# Mutating a nanobody against a bacterial four-helix bundle

The starting design was a nanobody that lay across the helices of its target, a bacterial four-helix bundle protein.

Target sequence: MSVVKSKQTEGKLLVVTKARELAAYTIKICSNEKNFPKRYRWCITAKIVDCAIDVSSNVNAANSIYVSDDNKKDYQLRRQYQTKALAETYALLSMIDIAYSVFGIESKRIEYWTRLVNEVQVLLRNWRKSDYDRYGK

Starting nanobody: QLQLVESGGGLVQAGGSMRLSCAASGFAEIIRMGWHRQAPGKQRELVAKITSDGTTIDDSVKGRFTISRDNTKNTVYLQMNSLKVEDTAVYYCAALAYEDGAFTMYWGQGTQVTVSS

Predicted starting complex, target first:
């Protein structure tokens, strides 16, 4: 049984899994009207949820692109989706911080939510670096 | 009852055009509507979405596909021009809505689009 192929597949599955977990948690916490009042749903809360779903969508798009030594031209396309996903994690952190300031959400919930975002960011940064080291220059 | 009804799929020659429609009914608050596609053996991927802030088109179809919405009918359309064999997939309508105290993503049944060379 090849360990090398399993490790790369495991790493890609981990970023996909963690991005999905982040989206699911974001949907869950944002659905609670006691923490996210109805009057703000259309201006910030919906944007937070949309952003988290887009992180997962761009991770999946990146994961669907095959890059190898024989197919390096798609490296840039995969990198574009990785970069979009990473940029969206920063936008998401900014909106979480605003929600924390304005809505007074419990600090332990914000800490956990932020940790989920950071886990996705670490995986995205590592993936971008690995791709650059192998295919970039 | 909450429903997303897709129509417009089928077989088309490369270079041709096709228009998909998705009618949403029974929803109180739809935040985003869009189209995803899934080719055999691939992950479902976002093709286009529309929110109150505007539209987003995936780079792989930018310039060829357009999304639009008829607000009076809660219906979204995907206009697909200059179709390629690699556009062959099942296309799913999706809606992000706030229903029964939660944000939920709802999916249509999917419609097959087959592009032959």

All structures and outcomes here are model predictions, and experiments might show otherwise. Residues are numbered sequentially along each chain, not by an antibody scheme.

The nanobody's I31, L96, Y98, F103 and M105 covered a patch running from target C30 to I53. Alongside, its R32 and K49 formed salt bridges with target D50 and D54, while its E29, D53 and D59 paired with target R41, K47 and K84, respectively. Each step mutated the running best, initially this design.

## Step 1: E29L, R32K, Y98W

In CDR1, E29 paired with target R41, and R32 with target D50 and D54. In CDR3, Y98 hydrogen-bonded to target E33 and the S31 backbone. With E29L, R32K and Y98W, the design ranked far lower and was dropped. The model could not place it reliably. Disrupted polar contacts may have been responsible, but no mutation could be singled out.

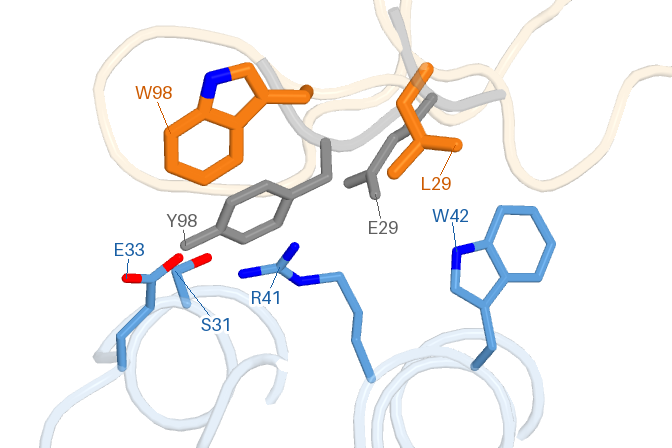
Y98W and E29L near target S31, E33, R41 and W42, with old side chains in gray, new ones in orange and target residues in blue. The close-ups each come from a single predicted structure, whose polar contacts are dashed; the text counts only contacts that most of the models share.

## Step 2: D58L, F103Y, M105L

Nanobody D58 hydrogen-bonded to target Y81, F103 nestled among target C30, S31, R41, T45, A46 and V49, and M105 touched target I53. Mutating them made binding less likely, by the model.

Y103 added a hydrogen bond to the target's R41 backbone, but L58 could only rest against Y81, and L105 lost steady contact. The nanobody's E29 salt bridge also disappeared. The losses apparently outweighed the gains, and the starting design stayed.

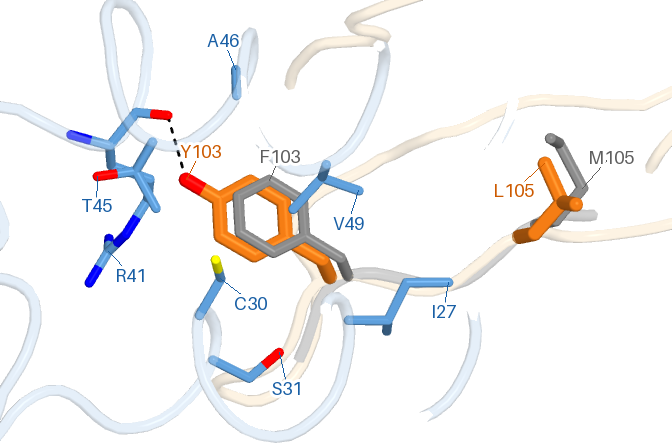
F103Y and M105L, with target C30, S31, R41 and V49.

## Step 3: Y98I

Y98I alone replaced the nanobody ring that lay against target S31, E33 and R41. The variant ranked lower and was set aside. I98 touched only R41, and the tyrosine's hydrogen bonds were gone. A short, branched side chain probably covered too little of this surface.

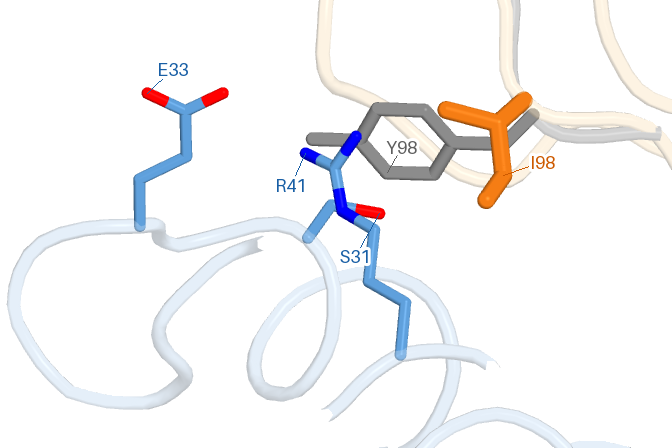
Y98I beside target S31, E33 and R41.

## Step 4: I30M, L96F, Y98Q

Nanobody I30 only grazed target W42, L96 sat against target V49 and I53, and Y98 covered target S31, E33 and R41. The mutant fell far below the running best, with no dependable pose. Phenylalanine may have crowded the helix, or glutamine may have been a poor substitute for a ring.

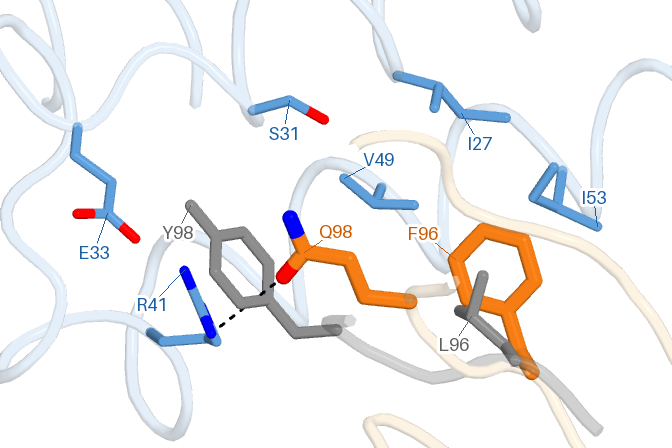
Y98Q and L96F, with target S31, E33, R41, V49 and I53.

## Step 5: I30F, L96E, F103M

These mutations changed the nanobody's peripheral I30 together with L96 and F103, which both touched target V49. The model judged the result far less likely to bind and found no convincing placement. A charge beside nonpolar target V49 and I53 could have been costly, as could losing the ring at nanobody position 103.

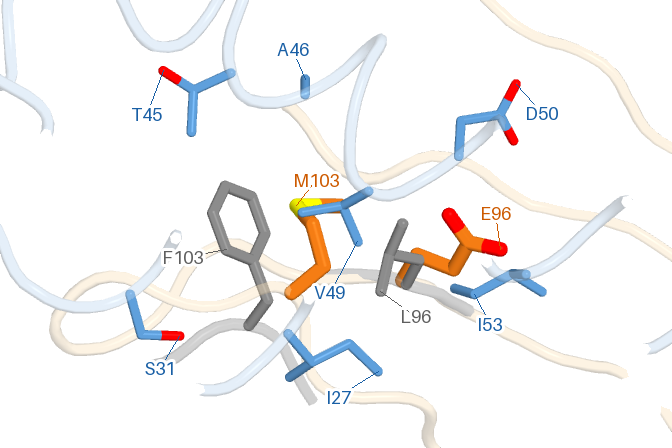
F103M and L96E, with target A46, V49, D50 and I53.

## Step 6: I31Y, Y98W, F103W

Nanobody I31 rested on target W42 and A46, while Y98 and F103 shared the surface around target S31 and R41. With all three enlarged, the design ranked far higher and became the running best.

Y31 now also reached target D50. Both tryptophans touched target W42, and W103 hydrogen-bonded to the target's C30 backbone, as an indole NH can and a phenyl ring cannot. Framework K42 and Q43 met target S64 and N60. Broader aromatic packing probably repaid the loss of the nanobody's Y98 hydrogen bonds and E29 salt bridge, though the credit belonged to the set.

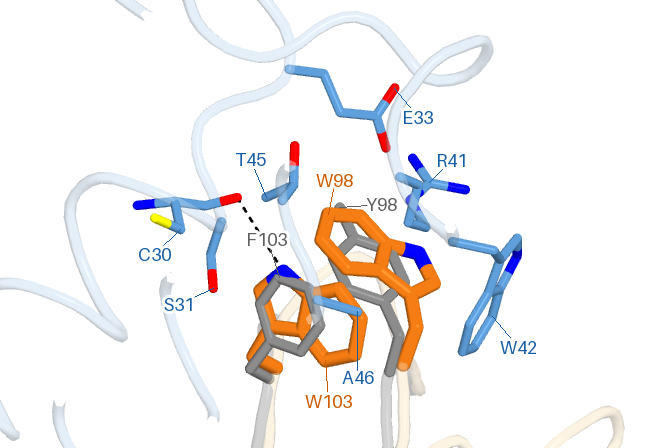
F103W and Y98W among target C30, S31, E33, R41 and W42.

## Step 7: R32Y, K49R, W98L

The nanobody's R32 and K49 both paired with target D50 and D54, and its W98 spanned target S31, E33, R41 and W42. Replacing them sent the design far down the ranking. No trustworthy pose emerged, but removing a positive charge opposite the aspartates and shrinking W98 were both plausible causes.

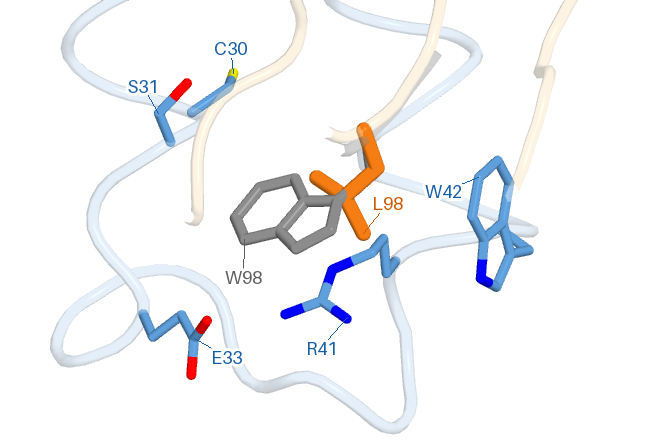
W98L beside target S31, E33, R41 and W42.

## Step 8: I57Y, E99D, M105E

Nanobody I57 and E99 had no lasting contact with the target, whereas M105 leaned on target I53. This combination ranked lower than the running best. E105 still touched I53, but nanobody R32 lost its salt bridge to target D54. A carboxylate may have been ill suited to a nonpolar spot near the target's aspartates.

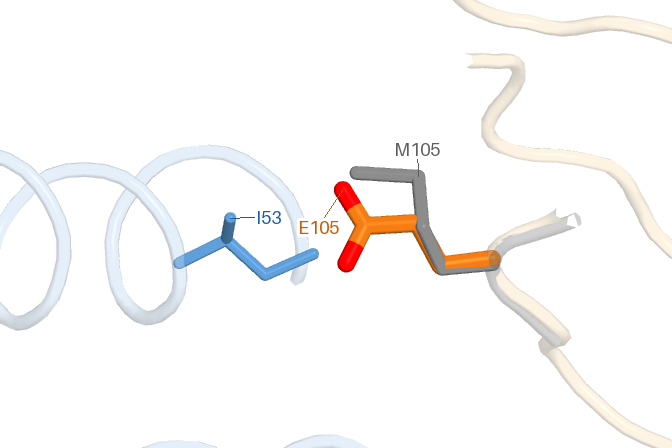
M105E next to target I53.

## Step 9: Y31R, W98Q, M105W

Before these mutations, nanobody Y31 and W98 both lay against target W42, and M105 against target I53. Predicted binding became far less likely, and the model settled on no clear arrangement. Stripping rings from around W42 was a reasonable explanation, which left the effect of M105W itself unknown.

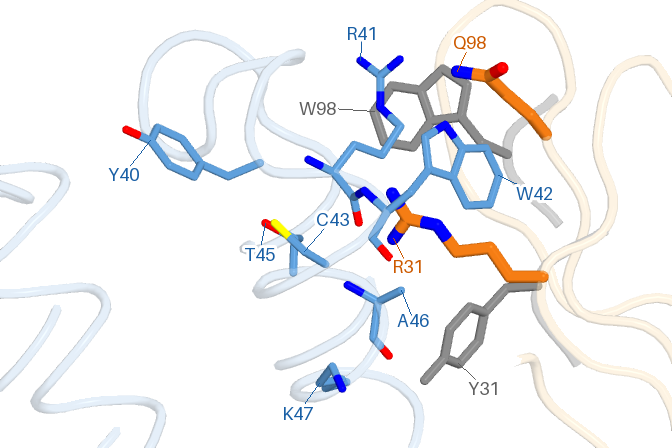
W98Q and Y31R, with target R41, W42, A46 and K47.

## Step 10: Y31T, R32K, D58Y

Nanobody Y31 covered target W42, A46 and D50, R32 paired with the target's aspartates, and D58 bonded to target Y81. The variant ranked far lower and could not be positioned with confidence. Threonine offers less surface than tyrosine, and lysine lacks arginine's broad hydrogen-bonding group. Either might have mattered, as might the change facing Y81.

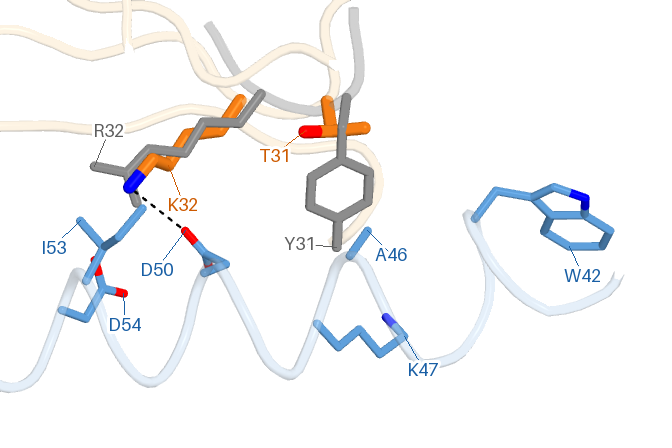
R32K and Y31T, with target W42, A46, D50 and D54.

## Step 11: M105Y

M105Y changed only the nanobody methionine resting on target I53. By the model, this design was more likely to bind, and it became the running best. Y105 kept the I53 contact, and framework R44 gained a backbone hydrogen bond to target N60. The flat ring probably fitted against isoleucine better than flexible methionine had.

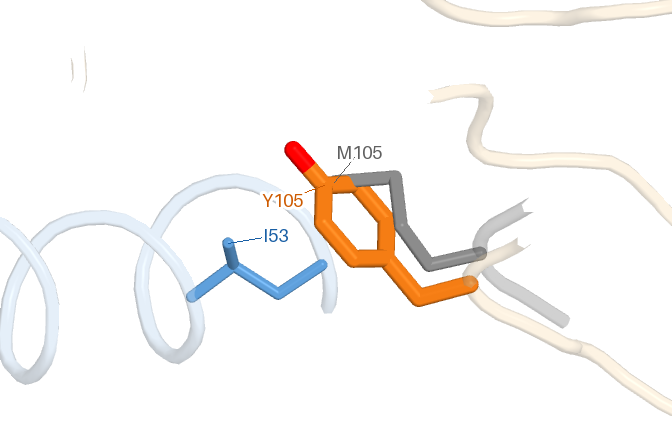
M105Y next to target I53.

## Step 12: K49E

K49E reversed the charge of the CDR2 lysine that paired with target D50 and D54. On its own, it ranked the design far lower and left no reliable pose. The likely cause was repulsion where there had been salt bridges, the clearest sign that this acidic patch called for a positive partner.

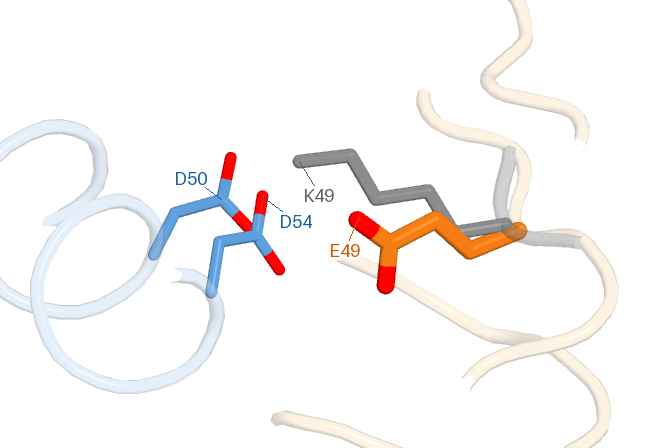
K49E opposite target D50 and D54.

## Step 13: K49E, W98L, Y105D

Here K49E, facing the target's aspartates, was combined with mutations of nanobody W98, on target R41 and W42, and Y105, on target I53. The model rated binding far less likely and gave no credible complex. Because K49E alone had caused a large drop, little could be learned about its companions.

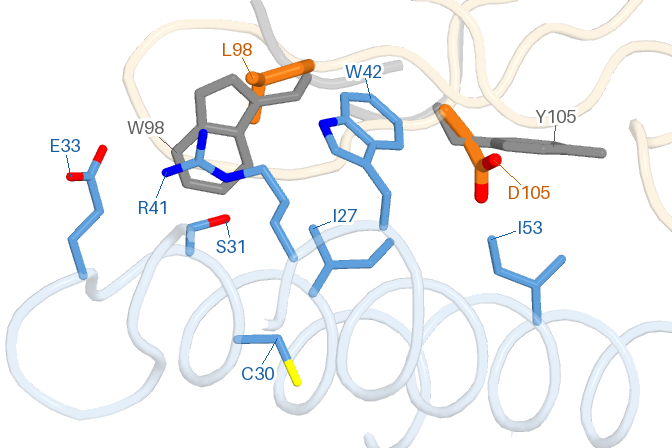
W98L and Y105D, with target S31, R41, W42 and I53.

## Step 14: E29D, S52P, E99D

Nanobody E29 by now touched only target W42, and neither S52 nor E99 consistently met the target. The mutant ranked higher and took over as the running best.

D29 stayed on W42, while P52 and D99 made no steady contact, so the contacts did not explain the gain. Proline may have stiffened CDR2, but its effect was not isolated.

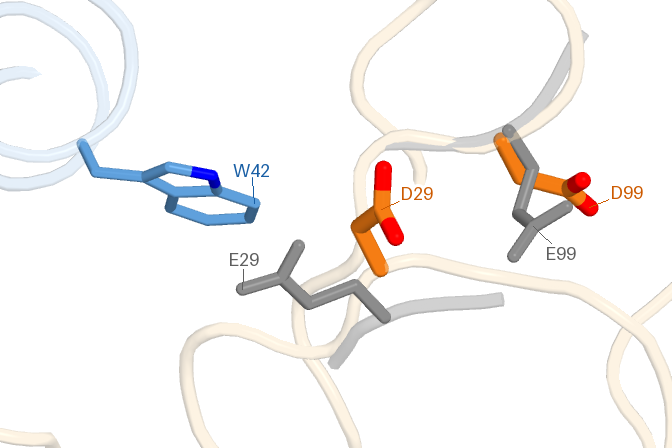
E29D and E99D, with target W42.

## Step 15: D53S

D53S replaced the CDR2 aspartate that formed a salt bridge with target K47. The ranking was essentially unchanged, and the running best kept D53. S53 only brushed K47, suggesting that the pairing had contributed little, as often happens when water competes for the charges.

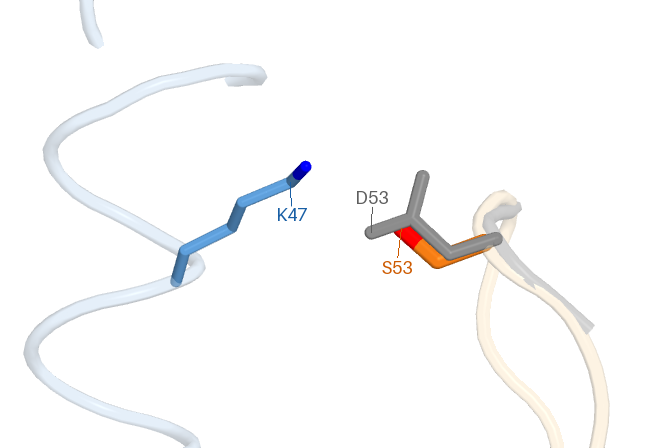
D53S beside target K47.

## Step 16: Y31K, D58N, Y105H

Nanobody Y31 lay over target W42, A46 and D50, D58 bonded to target Y81, and Y105 covered target I53. With these replaced, the design ranked far lower and was discarded. Its placement was uncertain, though losing the packing of both tyrosines was a plausible reason.

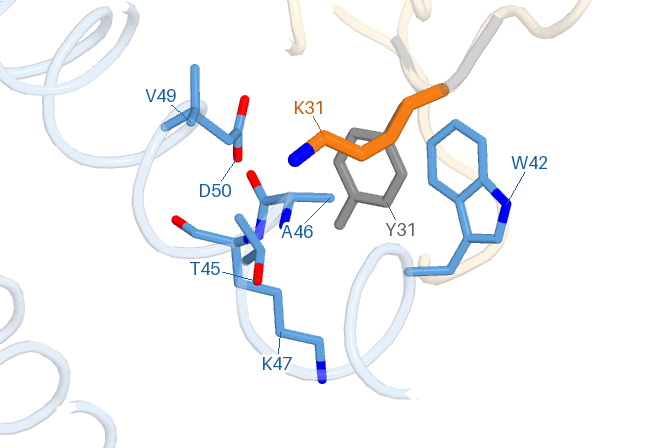
Y31K among target W42, A46 and D50.

## The final design

The best design came from step 14 and ranked far higher than the start. It carried I31Y, Y98W and F103W, then M105Y, then E29D, S52P and E99D, and its interface was predicted with confidence.

Final nanobody: QLQLVESGGGLVQAGGSMRLSCAASGFADIYRMGWHRQAPGKQRELVAKITPDGTTIDDSVKGRFTISRDNTKNTVYLQMNSLKVEDTAVYYCAALAWDDGAWTYYWGQGTQVTVSS

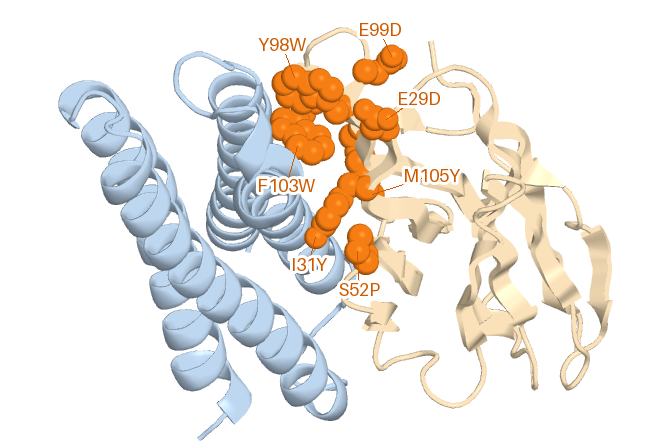
The final complex, with the target in pale blue, the nanobody in pale orange and side chains that differ from the start as orange spheres.

## What this target wants from a binder

The predictions favored large aromatics around target W42 and its neighbors: tyrosine at nanobody position 31 and tryptophans at 98 and 103, supported as a set. Against target I53 they favored tyrosine at 105, with leucine retained at 96.

They also favored positive charge opposite target D50 and D54. The evidence was direct for nanobody K49 and weaker for R32, which was only mutated in combinations. The same caution applied to keeping D58 against target Y81, while the salt bridge to target K47 appeared dispensable.

The clearest things to avoid, by the model, were an acid at nanobody position 49 and a smaller aliphatic residue at 98. Acids at 96 or 105, and nonaromatic replacements at 31 or 103, appeared only in lower-ranked combinations.